# Residue swaps in a nanobody against the septum formation inhibitor Maf

The surface of Maf that the binder covers combines parts of several helices, a short strand and the loops between them. It is rich in tyrosines, which offer both a flat aromatic ring and a polar hydroxyl, and it also carries acidic side chains and an arginine. The target is the septum formation inhibitor Maf from Flavobacteriales, and the binder is a nanobody, a single antibody domain that reaches its target mainly through three loops, CDR1, CDR2 and CDR3. Nothing here has been tested at the bench: the structures, the contacts and the changes in binding are all a model's predictions.

Target sequence: MLITADTIVWFNNSALGKPKNRNEAVNMIKYLSNNSHEVISSVCISTNKTQTIINESTKVYFEKLSDNDTTYYASNYDVLDRAGSYGIQDYIGYLGISRIDGCYNNVLGFPTSLFCKTINKMKL

Starting nanobody: QVQLVESGGGSAQPGGSLRLSCAVSGSSIRILQGGWFRQAPGKQRELVARIDAESGITNYADSVKGRFTISRDNGWNTVYLQSNSLKPEDSAVYYCNVLVKNDDTDIVEAYWGQGTQVTVSS

This is the structural model for those sequences.
């Protein structure tokens, strides 16, 4: 059984990918500041006989973030390999997030509840 | 409704210790992430320590490494900051911040404490 996953940040009818550099990361975080966005993960479960794809969306609400906090975060944290330029488990996630509607683990990158339900329904 | 209670602040001598506590109560709730921020007069609020309750991963400001320890209780309702070897520059208002999951609604919300004063004599 092979499991693959991909996660995007969906904001203003477009996907925010990984930033190319720290300046782009600052701009992405400024876009998300004082707004809500969706974190959407897709998981592909492949066997030698079948392929099952599941999708999960979680809504994340940010507080207004100061320019100083945004610049500090993007300069000092590993933001370049993260969609939307942030991780919920580091500094900006603590300071910036006010509410999450949906699966918390989906925001971490894996929709555990939906995955487990899907696995339980599969004949493996 | 979630209630958040901070305690453990007060006055200390240089080299002394204080233990800060941040307890949440409510029906079907638990802490996912907890932490402490501090703000001295005229200064920007800064992160002191944080803990991810599920993984146990912690982070500390450089200024407190080796002196402060963040932890949580087994019930996932309380976060502690053991503050040792206190210095006058540790004087500030300390704010607890937590992400709390309501297991009945699956909603996660952030809560901030009202602040507790820590004063270390110069």
């Amino acid at each position: 059984m092979l499991i693959t996953a991909d996660t995007i940040v969906w904001f203003n009818n477009s996907a925010l990918g990984k930033p190319k550099n720290r300046n782009e990361a600052v701009n992405m975080i400024k876009y998300l500041s004082n707004n809500s966005h969706e974190v959407i993960s897709s998981v592909c479960i492949s066997t030698n006989k079948t392929q099952t794809i599941i999708n999960e969306s979680t809504k994340v609400y940010f507080e207004k973030l100061s320019d100083n906090d945004t610049t500090y975060y993007a300069s000092n944290y590993d933001v370049l390999d993260r969609a939307g330029s942030y991780g919920i488990q580091d500094y900006i996630g603590y300071l910036g997030i006010s509410r999450i509607d949906g699966c918390y683990n989906n925001v971490l990158g894996f929709p555990t509840s939906l995955f487990c339900k899907t696995i339980n329904k599969m004949k493996l | 409704q979630v209630q958040l209670v901070e305690s453990g602040g007060g006055s200390a001598q240089p080299g002394g210790s204080l233990r800060l506590s941040c307890a949440v109560s409510g029906s079907s709730i638990r802490i996912l992430q907890g932490g402490w921020f501090r703000q001295a007069p005229g200064k920007q609020r800064e992160l002191v320590a944080r803990i991810d309750a599920e993984s146990g991963i912690t982070n500390y400001a450089d200024s407190v490494k080796g002196r402060f320890t963040i932890s949580r209780d087994n019930g996932w309702n309380t976060v502690y900051l053991q503050s040792n070897s206190l210095k006058p520059e540790d004087s500030a208002v300390y704010y607890c911040n937590v992400l709390v999951k309501n297991d009945d609604t699956d909603i996660v919300e952030a809560y901030w404490g009202q602040g507790t004063q820590v004063t270390v004599s110069s």

Residues are numbered sequentially along each chain, not by an antibody scheme. On the target, Tyr91, Tyr94 and Tyr104 lie in helices, Ile88 and Gln89 in a loop, and Ser98 to Asp101 in the strand. The starting nanobody is the first working design, and the model finds no dependable pose for it, so its contacts cannot be described. Each variant is compared with the working design of its moment.

1. The first variant makes one swap in CDR3, leucine 99 to isoleucine. What Leu99 touches in the working design is unknown, for want of a reliable pose. The variant ranks worse, and the working design stays as it is. Ile99 has no dependable contacts either. The two side chains are equally greasy and differ only in shape, and nothing in the models explains the loss.

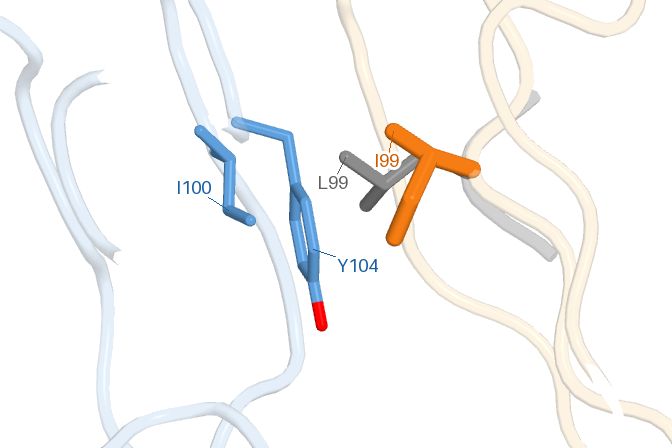
Leucine 99 to isoleucine, near target residues Ile100 and Tyr104, with the old side chain gray, the new one orange and the target's residues blue; the old binder is laid onto the new pose. These views use one predicted model apiece and draw its polar contacts as dashes; a bond that most other predictions lack is treated as absent in the text.

2. The next swap is in CDR1, leucine 32 to alanine, which trims a large greasy side chain to a single methyl group. Again the old residue has no contacts that can be trusted. The calculation disfavors the swap, and leucine is kept. Since the variant also lacks a dependable pose, the cause stays open.

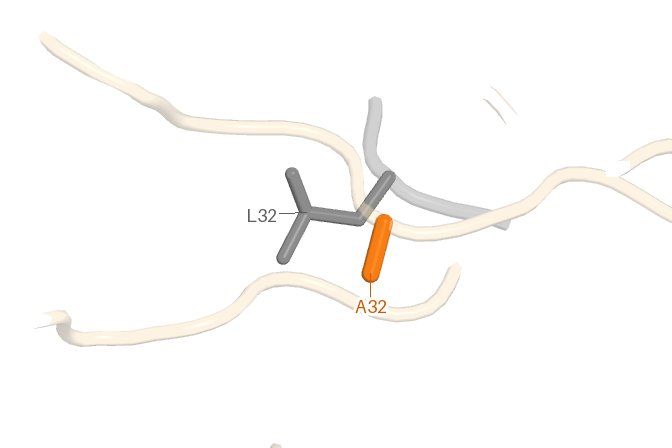
Leucine 32 to alanine, with the old binder laid onto the new pose; no target residue is close enough to be drawn.

3. Four swaps come together here: glutamine 33 to phenylalanine in CDR1, and aspartate 106 to glycine, isoleucine 107 to arginine and glutamate 109 to arginine in CDR3. None of the old residues has a contact that can be relied on. The set is predicted to bind worse and is not carried forward. It shifts CDR3 strongly toward positive charge, but without a dependable pose the loss cannot be assigned to any one swap.

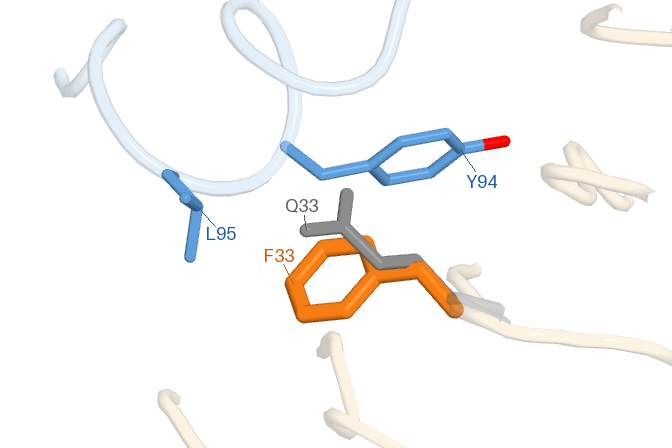
Glutamine 33 to phenylalanine, near target residues Tyr94 and Leu95, with the old binder laid onto the new pose.

4. A single swap returns to CDR1: glutamine 33 to asparagine. Gln33 has no known partner in the working design. The variant ranks far better, a large predicted gain, and Asn33 enters the working design. The model now settles on a pose, in which Asn33 hydrogen-bonds to the target's Tyr94 and packs against it. Both side chains end in an amide, so the shorter reach of asparagine probably suits this spot better.

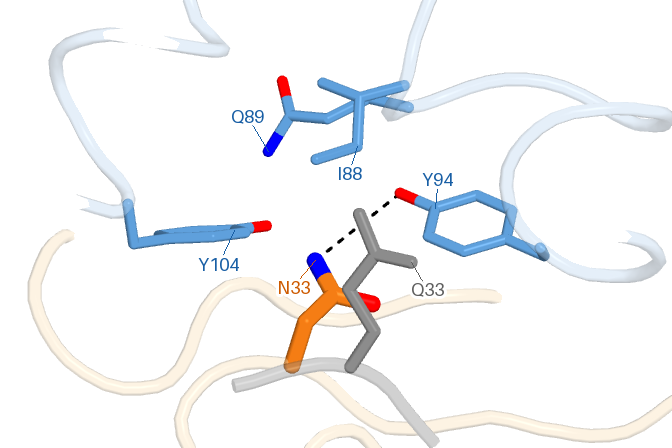
Glutamine 33 to asparagine, near target residues Ile88, Gln89, Tyr94 and Tyr104.

5. Leucine 32 to alanine is tried again, now beside Asn33. In the working design Leu32 packs on the target's Tyr104. This time the calculation sees essentially no difference, and leucine stays. Ala32 keeps no lasting contact with the target, which suggests that the greasy contact with Tyr104 adds little in this setting.

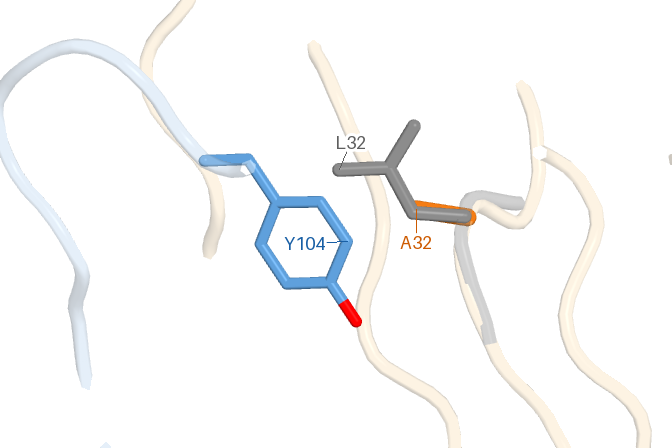
Leucine 32 to alanine, near target residue Tyr104.

6. Asparagine 33 to serine tests the newly placed residue, which hydrogen-bonds to and packs on Tyr94. The variant ranks level with the working design, and asparagine is retained. Ser33 only grazes Tyr94 and Tyr104. Elsewhere, the binder's Asp52 gains hydrogen bonds to Gln89 and Tyr104, and its Glu54 packs on Tyr104. These new polar contacts may offset what the smaller side chain gives up.

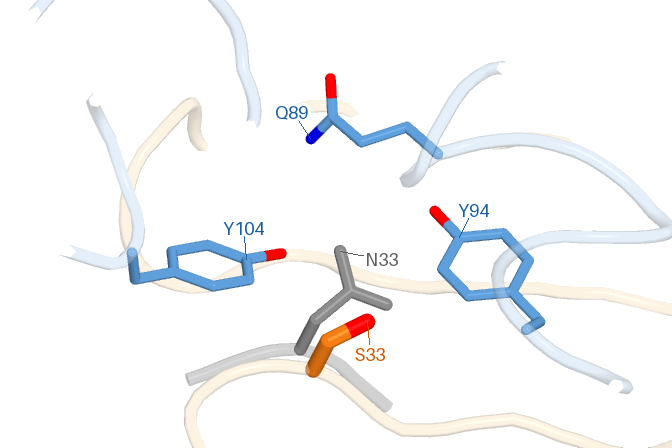
Asparagine 33 to serine, near target residues Gln89, Tyr94 and Tyr104.

7. In CDR3, isoleucine 107 to aspartate replaces a greasy side chain that packs on the target's Arg99. The swap is computed to be strongly unfavorable, and Ile107 remains. Asp107 does form a salt bridge with Arg99, but it also sits close to the target's Asp101, which carries the same negative charge. Asn33 loses its hydrogen bond to Tyr94, and Leu47 no longer packs on Tyr91. Repulsion from Asp101 is a likely contributor, since one attraction here comes with one clash of charge.

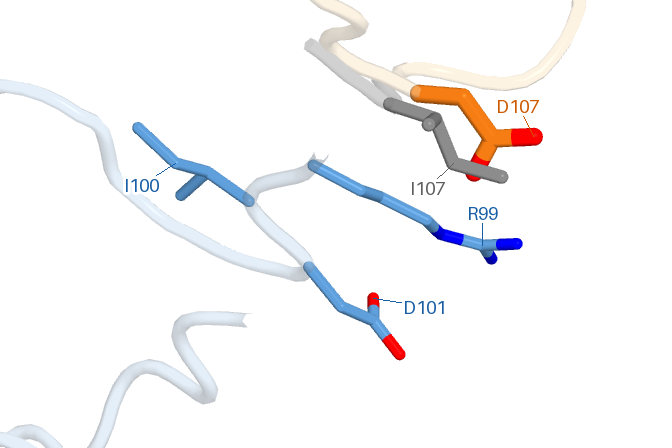
Isoleucine 107 to aspartate, near target residues Arg99, Ile100 and Asp101.

8. This variant combines arginine 50 to histidine in CDR2 with leucine 99 to methionine, aspartate 106 to tryptophan and glutamate 109 to glycine in CDR3. In the working design Arg50 packs on Tyr94 and Leu99 on Tyr104, while Asp106 lightly meets Ile100 and Gly102, and Glu109 lightly meets Ser98 and Arg99. The set ranks far worse and is dropped. The dependable pose is gone, so there are no new contacts to read, and the four swaps cannot be told apart.

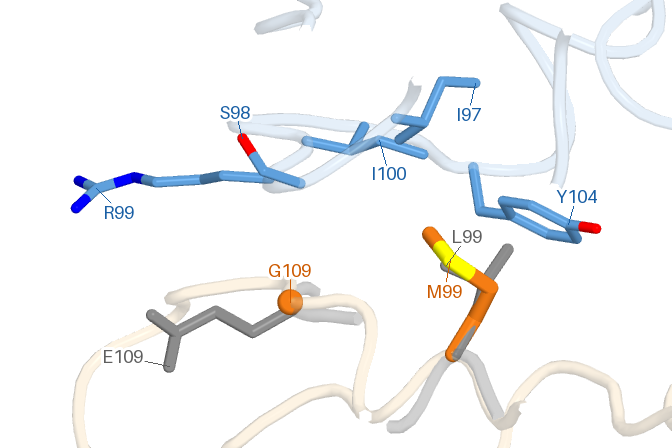
Leucine 99 to methionine and glutamate 109 to glycine, near target residues Ile97, Ser98, Arg99, Ile100 and Tyr104, with the variant laid onto the earlier design's pose.

9. Four more swaps arrive together: leucine 32 to alanine and asparagine 33 to arginine in CDR1, alanine 53 to isoleucine in CDR2, and aspartate 106 to glycine in CDR3. Leu32 packs on Tyr104, Asn33 hydrogen-bonds to and packs on Tyr94, Ala53 has no lasting contact, and Asp106 lightly meets Ile100 and Gly102. The set is predicted to bind better, and all four swaps enter the working design. The side chain of Arg33 hydrogen-bonds to the backbone of Ile88 and Gly93 and packs on Gln89 and Tyr94. Ala32 still packs on Tyr104, Ile53 touches nothing steadily, and Gly106 keeps the light contacts of its predecessor. The backbone of Gly34 now bonds to Tyr94, Arg50 to the backbone of Gln89, and Asp52 to Tyr104. The long, polar Arg33 makes the most new contacts of the four, but its share of the gain is not isolated.

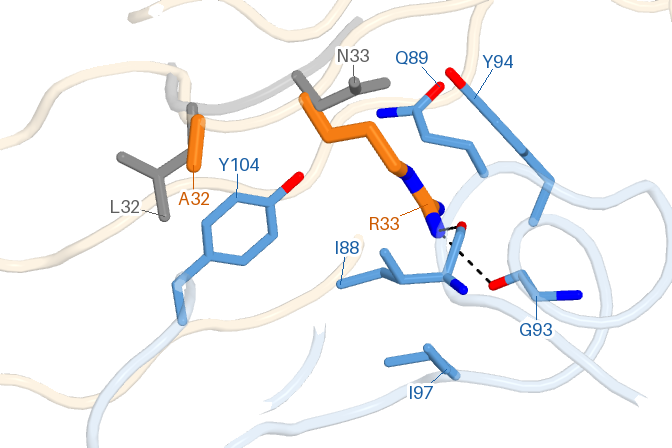
Asparagine 33 to arginine and leucine 32 to alanine, near target residues Ile88, Gln89, Gly93, Tyr94, Ile97 and Tyr104.

10. Glycine 35 to leucine adds a bulky side chain in CDR1, where the glycine only brushes Tyr94. The calculation strongly disfavors it, and glycine stays. Leu35 packs on Tyr94, and Arg50 gains a hydrogen bond to the same tyrosine. In exchange, Ala32 loses Tyr104, and Arg33 loses both its packing on Gln89 and its bond to the backbone of Gly93. The added bulk probably pushes neighboring CDR1 residues out of place.

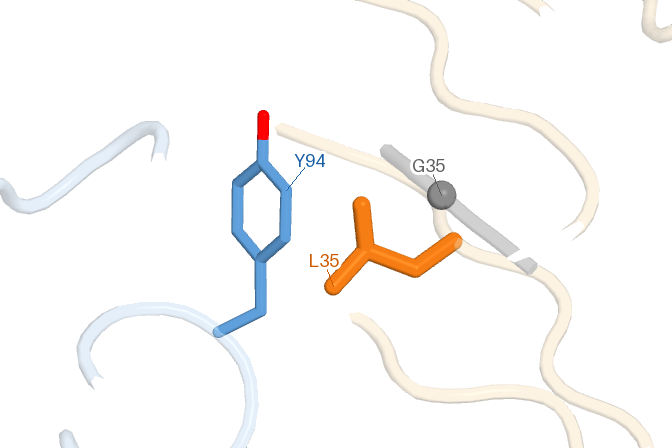
Glycine 35 to leucine, near target residue Tyr94.

11. Glycine 35 to serine asks the same question with a much smaller, polar side chain in place of that light touch on Tyr94. This variant also ranks worse. Ser35 packs on Tyr94, yet Ala32 loses Tyr104, Arg33 loses Gln89, and the backbone bond from Gly34 to Tyr94 disappears. Even a small side chain seems to be too much here, and Gly35 is kept.

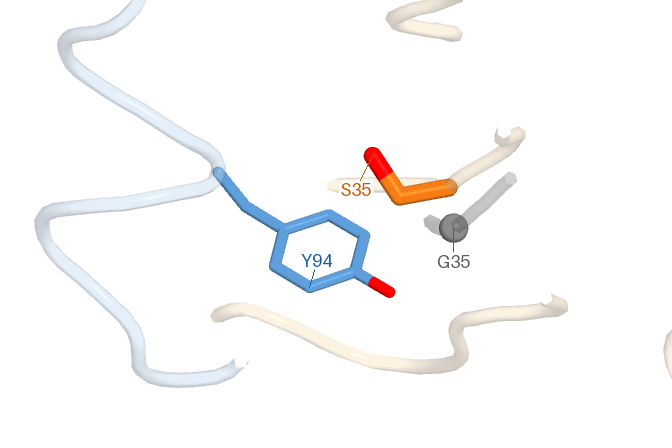
Glycine 35 to serine, near target residue Tyr94.

12. Here alanine 32 to tryptophan and arginine 33 to glutamine in CDR1 join arginine 50 to leucine in CDR2 and isoleucine 107 to arginine in CDR3. Ala32 packs on Tyr104. Arg33 bonds to the backbone of Ile88 and Gly93 and packs on Gln89 and Tyr94. Arg50 bonds to the backbone of Gln89 and packs on Tyr94, and Ile107 packs on Arg99. Together the swaps give a large predicted loss, and none is adopted. No dependable pose survives. Removing two arginines that bond to the target's backbone may matter, though the set does not show which swap does the harm.

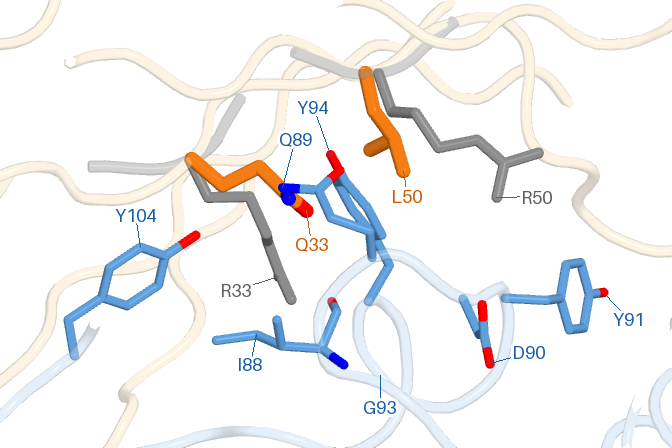
Arginine 33 to glutamine and arginine 50 to leucine, near target residues Ile88, Gln89, Asp90, Tyr91, Gly93, Tyr94 and Tyr104, with the variant laid onto the earlier design's pose.

13. Arginine 33 to leucine isolates one position, exchanging the side chain that bonds to the backbone of Ile88 and Gly93 and packs on Gln89 and Tyr94. The variant is predicted to bind far worse, so arginine stays. Leu33 packs on Ile88, Gln89, Tyr94 and Tyr104, and Arg50 now packs on Gln89. Gln44 loses its hydrogen bond to Asn68, and Asp52 its bond to Tyr104. Leucine fills the space but cannot form hydrogen bonds through its side chain, which probably explains much of the loss.

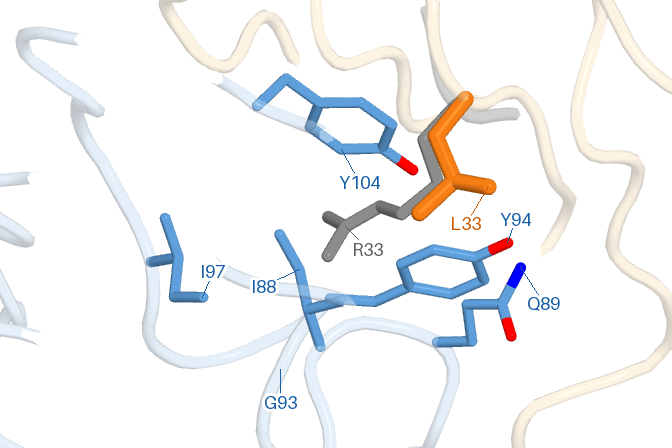
Arginine 33 to leucine, near target residues Ile88, Gln89, Gly93, Tyr94, Ile97 and Tyr104.

14. Glycine 34 to isoleucine places a branched, greasy side chain where the glycine's backbone hydrogen-bonds to Tyr94. It is computed to be highly unfavorable, and glycine is retained. The model no longer gives a dependable pose. The likely reason is size, as the glycine leaves room that isoleucine would fill.

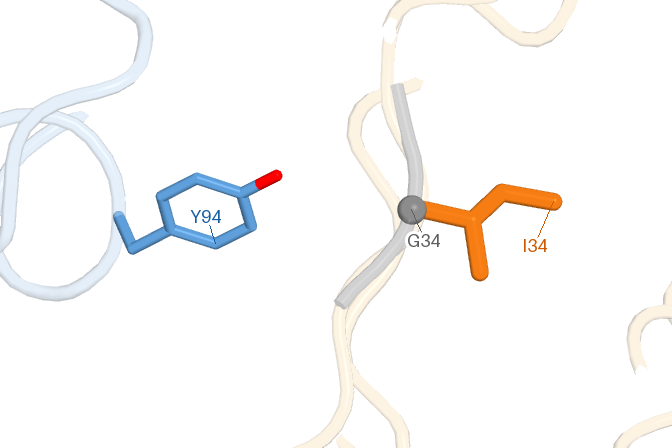
Glycine 34 to isoleucine, near target residue Tyr94, with the variant laid onto the earlier design's pose.

15. Four swaps are made at once: alanine 32 to arginine, glycine 34 to glutamine and glycine 35 to methionine in CDR1, and isoleucine 107 to tryptophan in CDR3. Ala32 packs on Tyr104, the backbone of Gly34 bonds to Tyr94, Gly35 brushes Tyr94, and Ile107 packs on Arg99. The set ranks far worse, and the working design is unchanged. The dependable pose is lost once more. All four new side chains are larger than the old ones, so crowding is plausible, but no single swap can be blamed.

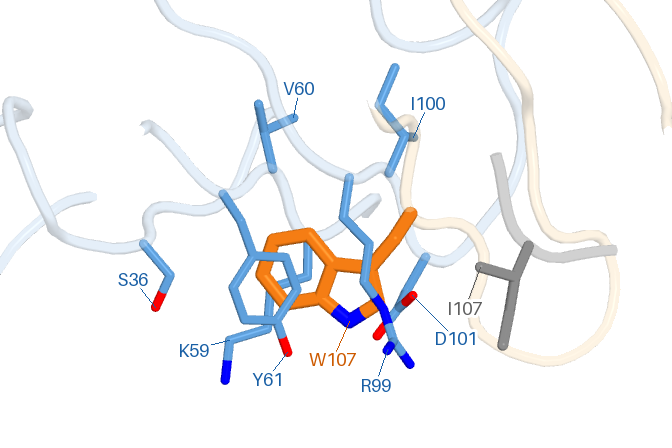
Isoleucine 107 to tryptophan, near target residues Ser36, Lys59, Val60, Tyr61, Arg99, Ile100 and Asp101, with the variant laid onto the earlier design's pose.

The best design overall is the one from variant 9. It differs from the starting nanobody by alanine 32, arginine 33, isoleucine 53 and glycine 106, and it is predicted to bind far better.

Final design: QVQLVESGGGSAQPGGSLRLSCAVSGSSIRIARGGWFRQAPGKQRELVARIDIESGITNYADSVKGRFTISRDNGWNTVYLQSNSLKPEDSAVYYCNVLVKNDDTGIVEAYWGQGTQVTVSS

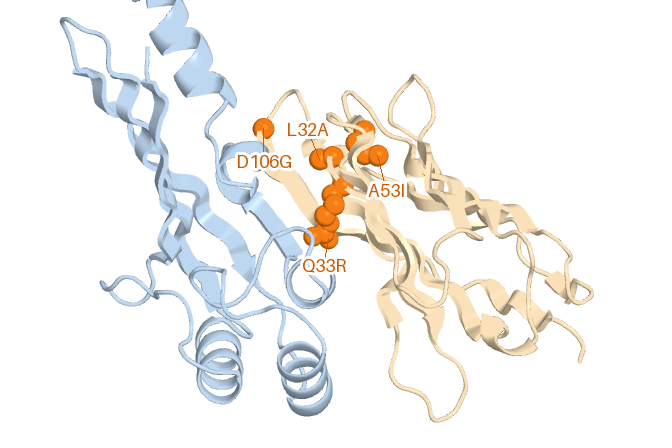
The whole final complex, with the target pale blue, the binder pale orange and the side chains that differ from the start shown as orange spheres.

**What this target wants from a binder**

The predictions favor a compact CDR1 set against Tyr94 and Tyr104. Position 33 carries much of the interface and needs a polar side chain of suitable length. Asparagine is strongly favored over glutamine, serine matches asparagine, and arginine arrives with a further gain that it shares with three other swaps. Leucine there is strongly disfavored, despite its many contacts. Positions 34 and 35 are best left as glycine: each single replacement is predicted to cost binding. Position 32 tolerates alanine or leucine once a pose is established, while larger or charged residues there have been tried only in losing sets.

In CDR2, Arg50 and Asp52 offer polar side chains to the backbone of Gln89 and to Tyr104. In CDR3, a greasy residue at 107 suits the space by Arg99, and an aspartate there is to be avoided, with Asp101 so near. Leu99 packs on Ile88 and Tyr104 and is worth keeping, though its one isolated swap was tried before any dependable pose existed. The framework contributes too: Arg45 forms a salt bridge with Asp69, Gln44 hydrogen-bonds to Asn68, Asp69 and Tyr91, and Phe37 and Leu47 pack on Tyr91 and Tyr94. None of these framework residues was varied, so their importance is inferred from contacts alone.

The broader lesson is that more contact is not always better. The predictions favor side chains that meet the polar needs of this surface and leave the neighboring contacts in place.